# An antibody Fv against bacterial ApbE

## The starting design

The starting design was an antibody Fv bound, in the model, to the bacterial thiamine biosynthesis protein ApbE.

Target sequence: MHQKRTYRNLIDSGRRAFFNVTVKETDLYIHAPQTPENTARDLVLKYRGYIEAYIRQYPEFASTLTPWHISGPAPAIIRDMADAGQKAGVGPMAAVAGAMSEYVGRDLLERSREVIVENGGDVFVKADAPTTIALFAGNSP

Starting Fv: VH: EVQLQQSGAELVRPGASVKLSCTASGFTFTKRKMHWVKQRPEQGLEWIGRINARYGLTRYAPKFQDKATITADTSSNTAYLQLSSLTSEDTAVYYCTRQSGSFLVYFDYWGQGTTLTVSS VL: DIQMTQTTSSLSASLGDRVTISCRASQDVDDDLNWYQQKPDGTVKLLIYYAQLLHSGVPSRFSGSGSGTDYSLTISNLEQEDIATYFCQQTDESPLTFGGGTKLEIK

In silico complex, binder last:
């Protein structure tokens, strides 16, 4: 796929401005015209923080290749990752890229009518059109 | 099976440039970050930088920002390390390595290393 | 930059021994600490990540421990194949940095 347009470049390329947010190992490519970049960075820090705290409490959450069962209180992003893993018969980390893009994207919608968030091929899309498509892939390794 | 195959040993003169390669197989290249690590005989391991091949996004250790250029070719699943203005300080073994696909960061597979010798 | 220090550069032990290799960070790295093994032929393999998690296929005689700034790799029941140099690595903050290495020899 070298030099071909990426999925990100194929979504309304030339009509929307995108910016990049990088926090540690999270790289997001974001369209949110009514949102400052530092606000998007703070949202990435927030959701990374939930995942980091859960891993500190349950390190095997980060390593398991089989479904994870929530046995106590957990943030919504953690529950959704575990649920996605359960439905696909895999560990919760397979859903991390999609979960990050979805949760950051949902929060960005509080400030922007249009939001596109891409994370390594997993895409969250909510446009101002009558039909809004939220896209993310649970097929990350 | 995951494999990272690095290019062969290089012997170059000071002032030249060199481009080392690392060809990946056994995984989706665009879903992983690729890193380069330098090892001098008495200096241990030094992280040079990495590339997110999907977006072409790079990050470098400050000491290598003016020395190294990391690129990738997704059509051949190959990462490259270009080193410029070579000096004897660049004589080392250079490893490519793959970053984990999980939330945690670790280097789960390493290439065999490429020996670079800079000699007049 | 976070400095990673392995004060023991070289270590000798006997087959069957238990050894502990130490690694100190210049600041808290929040368990973002990995251990790698480099064989004499230059082959590098991951052993431990996140201070304590064993990488797939690594023998259970390897274990990691520690928190904050002080971390350890323990090798129990040493075998001939454990002749190698062991490096810690922090990944909490860029640039990623490695300890200076601890060379293990077996008598």
């Amino acid at each position: 796929m070298h030099q071909k347009r990426t999925y990100r470049n194929l979504i309304d390329s030339g009509r929307r401005a995108f910016f990049n947010v990088t926090v540690k190992e999270t790289d997001l490519y974001i369209h949110a015209p009514q949102t400052p970049e530092n606000t998007a960075r703070d949202l990435v820090l927030k959701y990374r923080g939930y995942i980091e705290a859960y891993i500190r409490q349950y390190p095997e959450f980060a390593s398991t290749l089989t479904p994870w069962h929530i046995s106590g209180p957990a943030p919504a992003i953690i529950r959704d990752m575990a649920d996605a893993g359960q439905k696909a018969g895999v560990g919760p980390m397979a859903a991390v890229a999609g979960a990050m893009s979805e949760y950051v994207g949902r929060d960005l919608l509080e400030r922007s009518r249009e939001v596109i968030v891409e994370n390594g091929g997993d895409v969250f899309v909510k446009a101002d059109a009558p039909t809004t498509i939220a896209l993310f892939a649970g097929n990350s390794p | 099976e995951v494999q990272l195959q690095q290019s062969g040993a290089e012997l170059v003169r000071p002032g030249a440039s060199v481009k080392l390669s690392c060809t990946a197989s056994g995984f989706t290249f665009t879903k992983r970050k690729m890193h380069w690590v330098k090892q001098r005989p008495e200096q241990g391991l030094e992280w040079i930088g990495r590339i997110n091949a999907r977006y072409g996004l790079t990050r470098y250790a400050p000491k290598f920002q003016d020395k190294a250029t990391i690129t990738a070719d997704t059509s051949s699943n190959t990462a490259y390390l270009q080193l410029s203005s070579l000096t004897s300080e660049d004589t080392a073994v250079y490893y490519c390595t793959r970053q984990s696909g999980s939330f945690l960061v670790y280097f789960d597979y390493w290439g065999q290393g490429t020996t670079l010798t800079v000699s007049s | 930059d976070i400095q990673m220090t392995q004060t023991t550069s070289s270590l000798s032990a006997s087959l069957g021994d238990r050894v502990t290799i130490s690694c100190r960070a210049s600041q808290d790295v929040d368990d973002d600490l990995n251990w790698y093994q480099q064989k004499p032929d230059g082959t590098v393999k991951l052993l431990i990540y996140y201070a304590q998690l064993l990488h797939s296929g690594v023998p259970s005689r390897f274990s990691g421990s520690g928190s904050g700034t002080d971390y350890s790799l323990t090798i129990s029941n040493l075998e001939q194949e454990d002749i190698a140099t062991y490096f810690c690595q922090q990944t909490d903050e860029s640039p990623l940095t490695f300890g200076g290495g601890t060379k293990l020899e077996i008598k």

Binder residues are labelled VH or VL and numbered sequentially along each chain; all others belong to the target. Every structure and outcome here came from computer prediction, and real binding may differ.

In CDR-H3, VH Phe103 lay against the helical residues Arg48, Ile51, Glu52, Ile55 and Met93, with VH Leu104 beside it on Ile55 and Ala62. CDR-H1 and CDR-H2 faced the acidic Glu25, Asp27 and Glu118. VL Asp32 and VL Asp92 paired with Lys24 in a target loop, while CDR-L2 covered Pro59.

## The acidic patch and the helix edge

With lysine in place of VH Tyr55 and glutamate in place of VL Tyr49, the first design was predicted to bind worse than the starting Fv, then the current lead. The VH tyrosine had rested on Glu118 and hydrogen-bonded to the Gly120 backbone. Lysine formed a salt bridge with Glu118, but VH Arg54 lost its own, along with its Gly120 contact, and VH Asn52 released Asp27. VL Glu49 gave up a faint touch on Ser63. The new ion pair may simply have displaced an existing one.

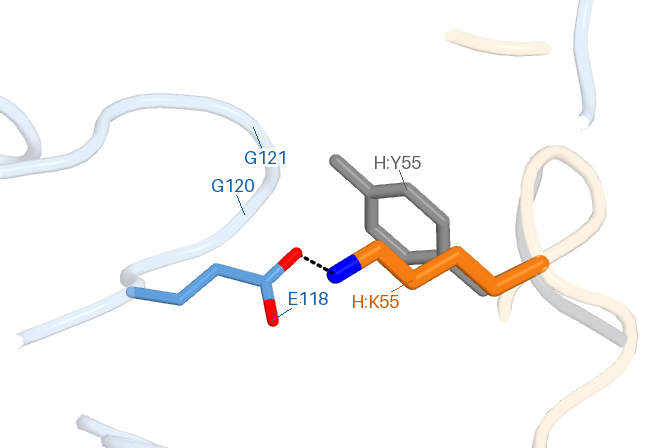
Lysine (orange) in place of VH Tyr55 (gray, overlaid from the old binder onto the new pose), with target Glu118, Gly120 and Gly121 in blue. Throughout, dashed lines are the polar contacts of just the one model drawn; the discussion ignores those that don't recur across predictions.

Phenylalanine in place of VH Arg32, with glycine in place of VL Leu53, also scored below the lead. Neither residue at VH 32 held a contact. Glycine, having no side chain, hardly reached Pro59, where leucine had packed, although VL Tyr49 settled onto Ser63. Lost nonpolar cover was a plausible cause, but the replacements were not separated.

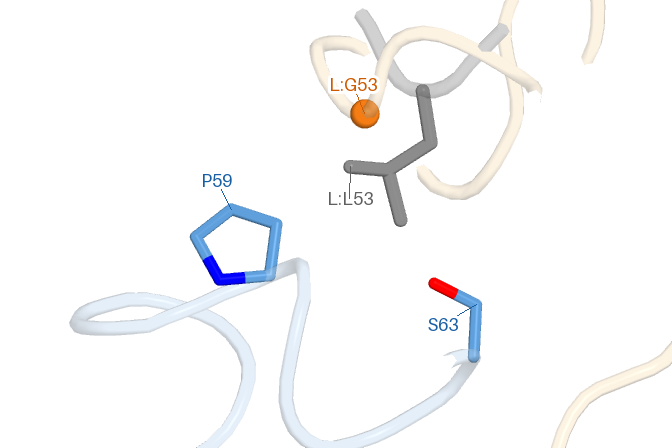
Glycine in place of VL Leu53, near Pro59 and Ser63.

Arginine in place of VH Gln99 made the modelled interaction weaker. Glutamine had hydrogen-bonded to Glu25; arginine lay against it and formed a salt bridge. The contacts did not explain the decline, though VH Lys33 already supplied Glu25 with a positive partner.

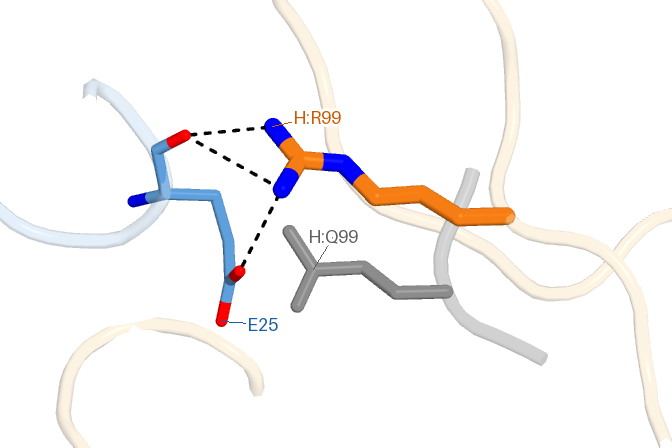
Arginine in place of VH Gln99, beside Glu25.

Phenylalanine in place of VL Tyr49 scored level with the lead and was not kept. Without the hydroxyl, this framework ring went from grazing Ser63 to packing against it, for no apparent benefit.

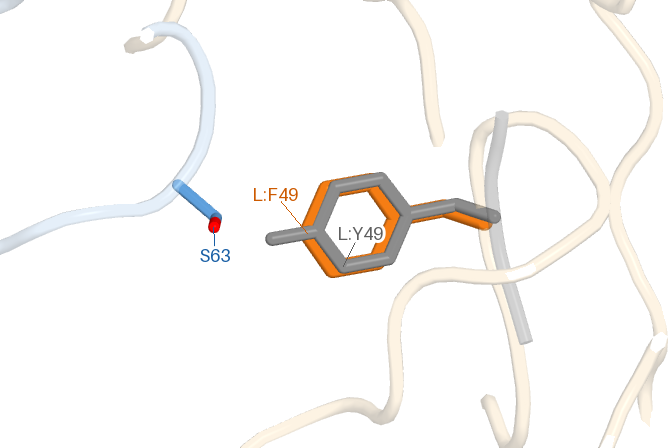
Phenylalanine in place of VL Tyr49, beside Ser63.

## The helical pocket and the Lys24–Asp27 stretch

A design with isoleucine in place of VH Arg54 and tyrosine in place of VH Phe103 was predicted to bind far worse. The model could not place it reliably, so its contacts were unknown. One replacement removed the charge that had paired with Glu118, and the other added a hydroxyl to a ring in a largely nonpolar pocket. Either could have been responsible.

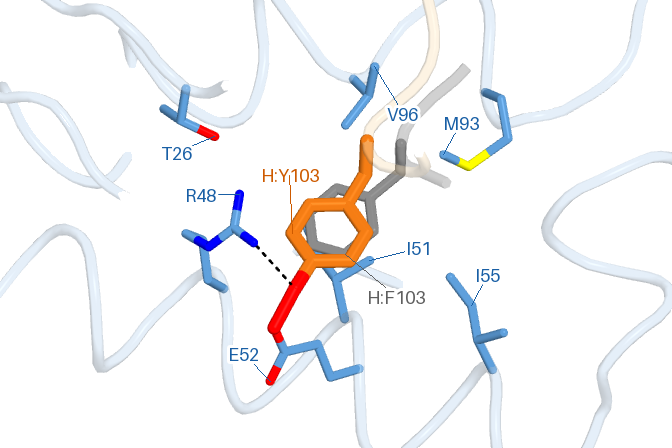
Tyrosine in place of VH Phe103, with Thr26, Arg48, Ile51, Glu52, Ile55, Met93 and Val96.

Isoleucine in place of VH Val105, combined with asparagine in place of VL Tyr50, left the modelled interaction about unchanged, and the lead stayed. The larger isoleucine reached Lys24 as well as Glu25, whereas asparagine kept only a trace of the tyrosine's packing on Ile55 and none on Pro59. The pose shifted, VH Leu104 left Ala62, and VL Asp30 approached the like-charged Glu52. Gains and losses may have cancelled.

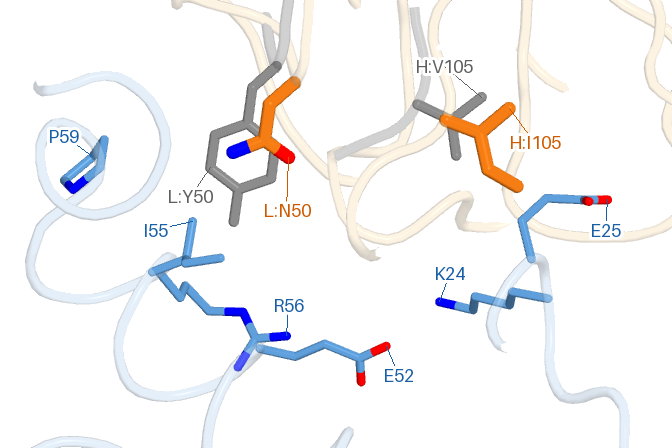
Asparagine in place of VL Tyr50 and isoleucine in place of VH Val105, with Lys24, Glu25, Glu52, Ile55, Arg56 and Pro59.

Glutamate in place of both VH Phe103 and VL Leu53 was far inferior by the score, and no dependable pose emerged. Both original residues had covered nonpolar surface, at the pocket and at Pro59. Stripping water from a carboxylate is costly, which could have mattered at either site.

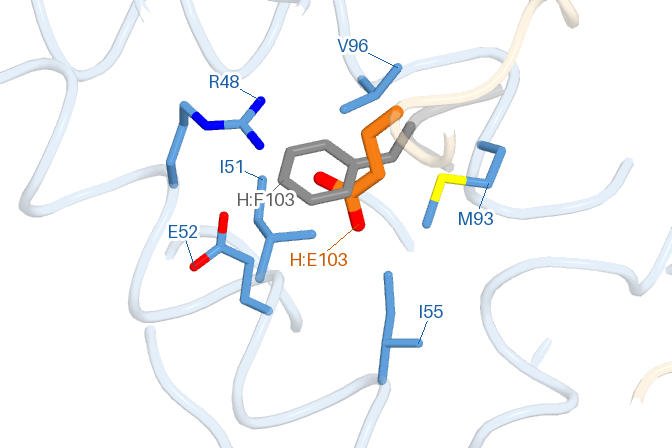
Glutamate in place of VH Phe103, overlaid on the earlier pose with Arg48, Ile51, Glu52, Ile55, Met93 and Val96.

Tyrosine in place of VL Asp92 scored about the same as the lead and was not carried forward. The salt bridge to Lys24 became ring packing, and VH Tyr55 gained a contact with Tyr29. Lysine offers a hydrocarbon stem as well as a charged tip, so it could apparently accept either partner.

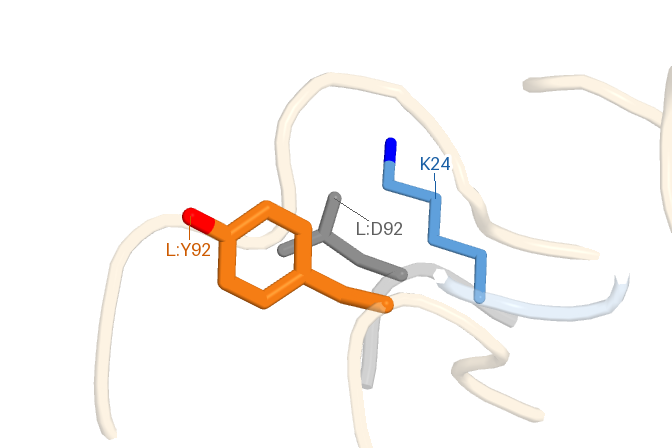
Tyrosine in place of VL Asp92, beside Lys24.

With leucine in place of VH Lys33, the modelled interaction became much weaker and the binding mode uncertain. Lysine had bridged Glu25 and Asp27 and hydrogen-bonded to the Glu25 backbone. Leucine could do neither, presumably leaving the acids poorly compensated.

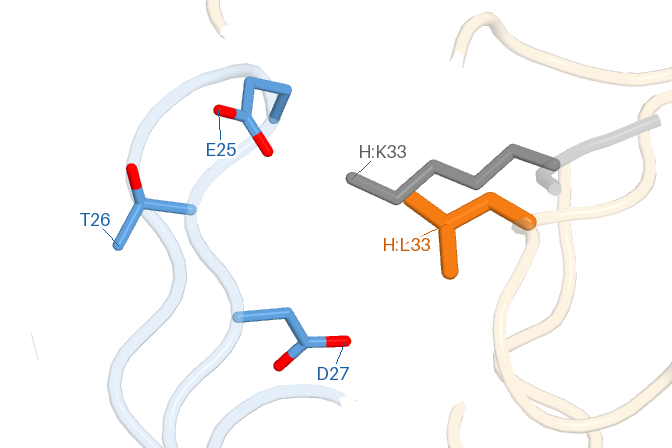
Leucine in place of VH Lys33, with Glu25, Thr26 and Asp27.

Alanine in place of VH Phe103 scored far below the lead, without a trustworthy pose. A methyl group could hardly span the space the ring had filled among Ile51, Ile55 and Met93, suggesting that the pocket needed bulk.

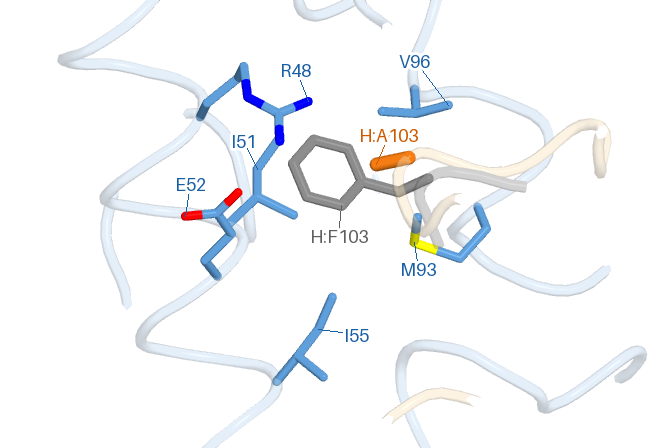
Alanine in place of VH Phe103, with Arg48, Ile51, Glu52, Ile55, Met93 and Val96.

Tyrosine in place of VH Phe103, this time alone, was predicted to bind far worse. The pose was again unresolved, so the added hydroxyl was enough to upset the model even with VH Arg54 intact. The pocket probably lacked room or a hydrogen-bonding partner for it.

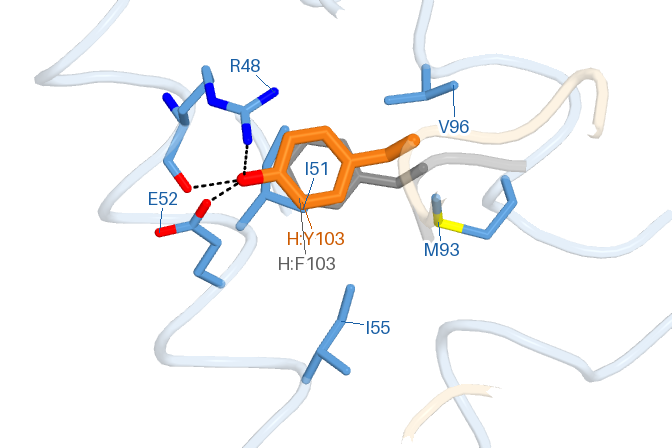
Tyrosine in place of VH Phe103, with Arg48, Ile51, Glu52, Ile55, Met93 and Val96.

## CDR-H2, the pocket and the VL loops

Valine in place of VH Leu57, together with histidine in place of VH Phe103, scored far below the lead and could not be positioned with confidence. Valine shortened a side chain that had rested on Asp27, while histidine offered the pocket a smaller, more polar ring. The other results at VH 103 made histidine the likelier cause, though it was not tested alone.

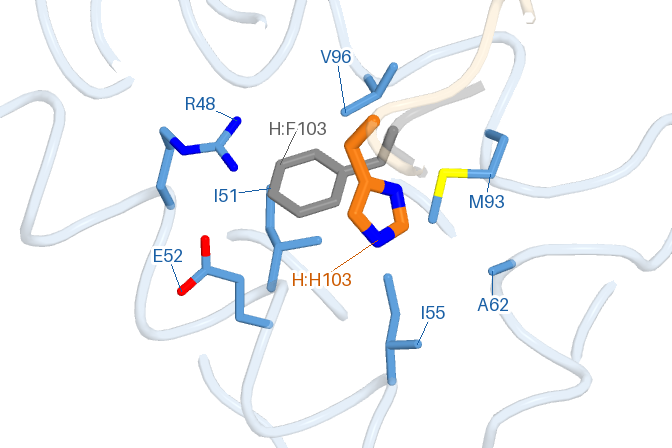
Histidine in place of VH Phe103, overlaid on the earlier pose with Arg48, Ile51, Glu52, Ile55, Ala62, Met93 and Val96.

Phenylalanine in place of VH Leu57 and isoleucine in place of VH Leu104 gave a design inferior by the score. The new ring lay on Arg8 and Asn20 instead of Asp27, and isoleucine kept Ile55 but lost Ala62. VH Arg54 also lost its salt bridge with Glu118, as in the first design, hinting that this pair mattered.

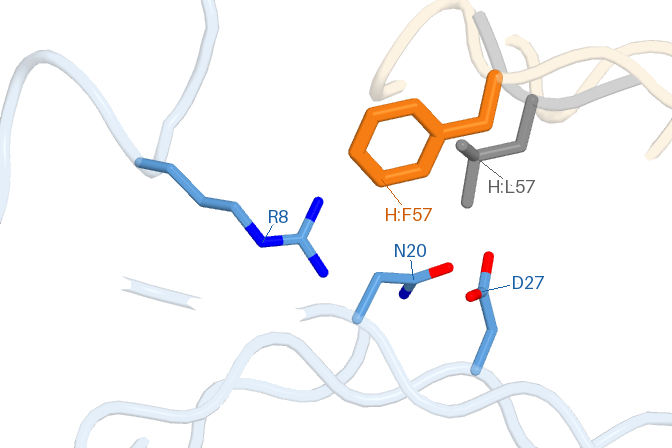
Phenylalanine in place of VH Leu57, with Arg8, Asn20 and Asp27.

Tyrosine in place of VL Leu53 greatly weakened the modelled interaction, leaving no credible pose. Leucine had fitted against Pro59, and a long, rigid ring may have been too large to sit so near the helix.

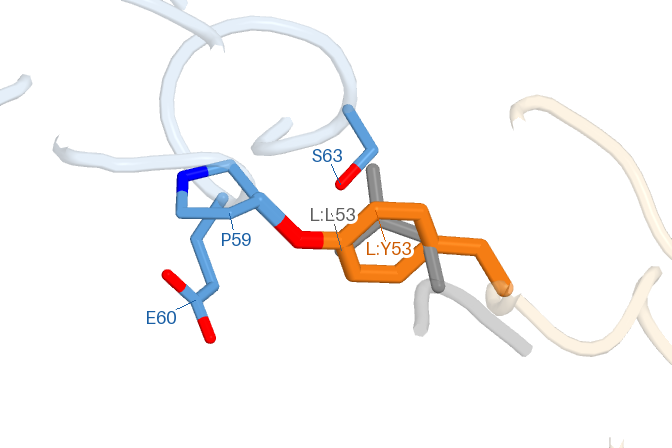
Tyrosine in place of VL Leu53, with Pro59, Glu60 and Ser63.

With arginine in place of VH Phe103, the design was predicted to bind far worse, and its placement was unreliable. A flexible, charged side chain was probably a poor match for the nonpolar surface the ring had covered, especially with Arg48 nearby.

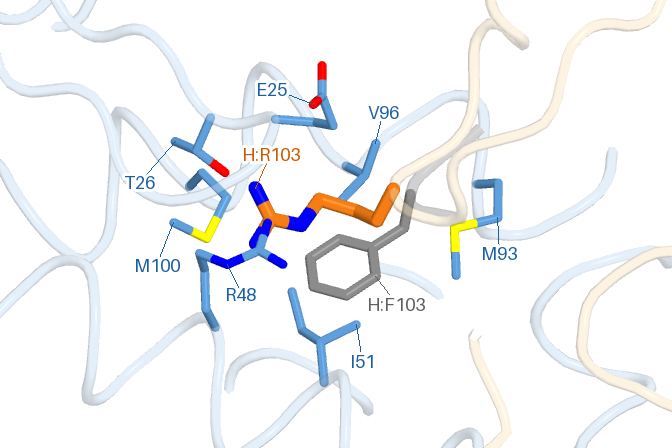
Arginine in place of VH Phe103, overlaid on the earlier pose with Glu25, Thr26, Arg48, Ile51, Met93, Val96 and Met100.

Asparagine in place of VH Leu57, paired with isoleucine in place of VL Leu53, was predicted to bind better and became the current lead. Asparagine left Asp27 and only brushed Asn20, while isoleucine preserved the packing on Pro59. The gains appeared elsewhere: backbone hydrogen bonds linked VH Phe103 with Arg48 and VL Asp30 with Arg56, and VH Val105 reached Lys24, although VH Leu104 lost Ala62. The Fv may have seated more favorably, but neither replacement could be credited alone.

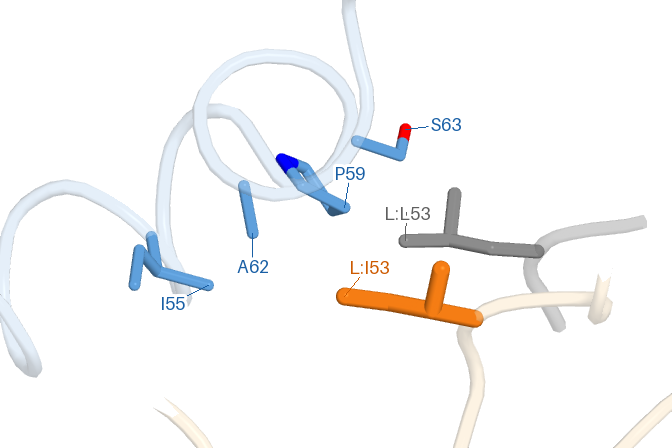
Isoleucine in place of VL Leu53, with Ile55, Pro59, Ala62 and Ser63.

Added to that lead, tyrosine in place of VL Ser94 was superior by the score and was kept. Neither side chain at this CDR-L3 position touched the target consistently, so the contacts left the gain unexplained.

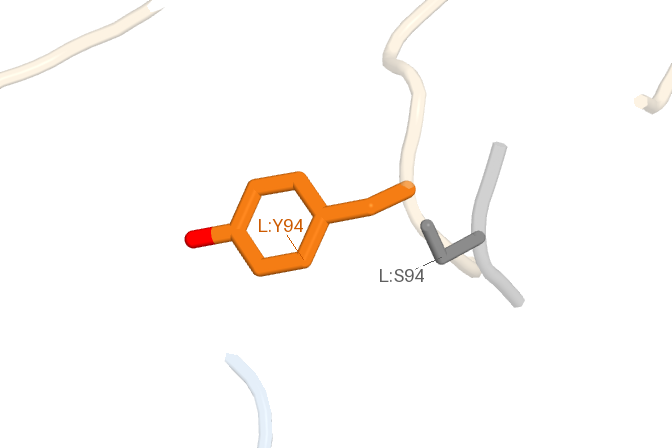
Tyrosine in place of VL Ser94, with no target residue near enough to draw.

## What the target favored

The best design carried VH Asn57, VL Ile53 and VL Tyr94. It scored above the starting Fv, with a confidently predicted interface.

Final Fv: VH: EVQLQQSGAELVRPGASVKLSCTASGFTFTKRKMHWVKQRPEQGLEWIGRINARYGNTRYAPKFQDKATITADTSSNTAYLQLSSLTSEDTAVYYCTRQSGSFLVYFDYWGQGTTLTVSS VL: DIQMTQTTSSLSASLGDRVTISCRASQDVDDDLNWYQQKPDGTVKLLIYYAQILHSGVPSRFSGSGSGTDYSLTISNLEQEDIATYFCQQTDEYPLTFGGGTKLEIK

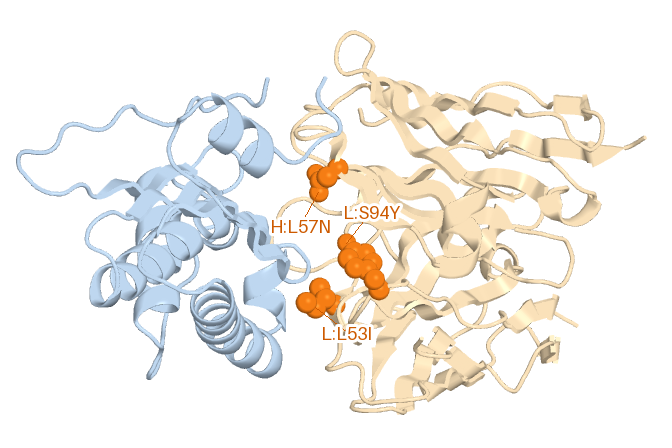
The final complex, with the target in pale blue, the binder in pale orange and side chains differing from the start as orange spheres.

Above all, the predictions favored phenylalanine at VH 103, in the pocket formed by Arg48, Ile51, Glu52, Ile55, Met93 and Val96. They also favored lysine at VH 33 facing Asp27, glutamine over arginine at VH 99 facing Glu25, and an intact salt bridge from VH Arg54 to Glu118. Pro59 appeared to suit a medium aliphatic side chain, leucine or isoleucine, at VL 53.

In the final model, aspartates met the target's positive charges: VL Asp32 and VL Asp92 at Lys24, and VL Asp30 and VL Asp31 at Arg56, despite VL Asp30 lying near Glu52. VL 49 and VL 92 each tolerated an alternative, and packing on Asp27 from VH 57 seemed dispensable.

The predictions argued against a small, polar or charged side chain at VH 103, even tyrosine, against a bulky ring at VL 53, and against removing the charge at VH 33. They also gave no reason to add positive residues simply because a target acid was within reach.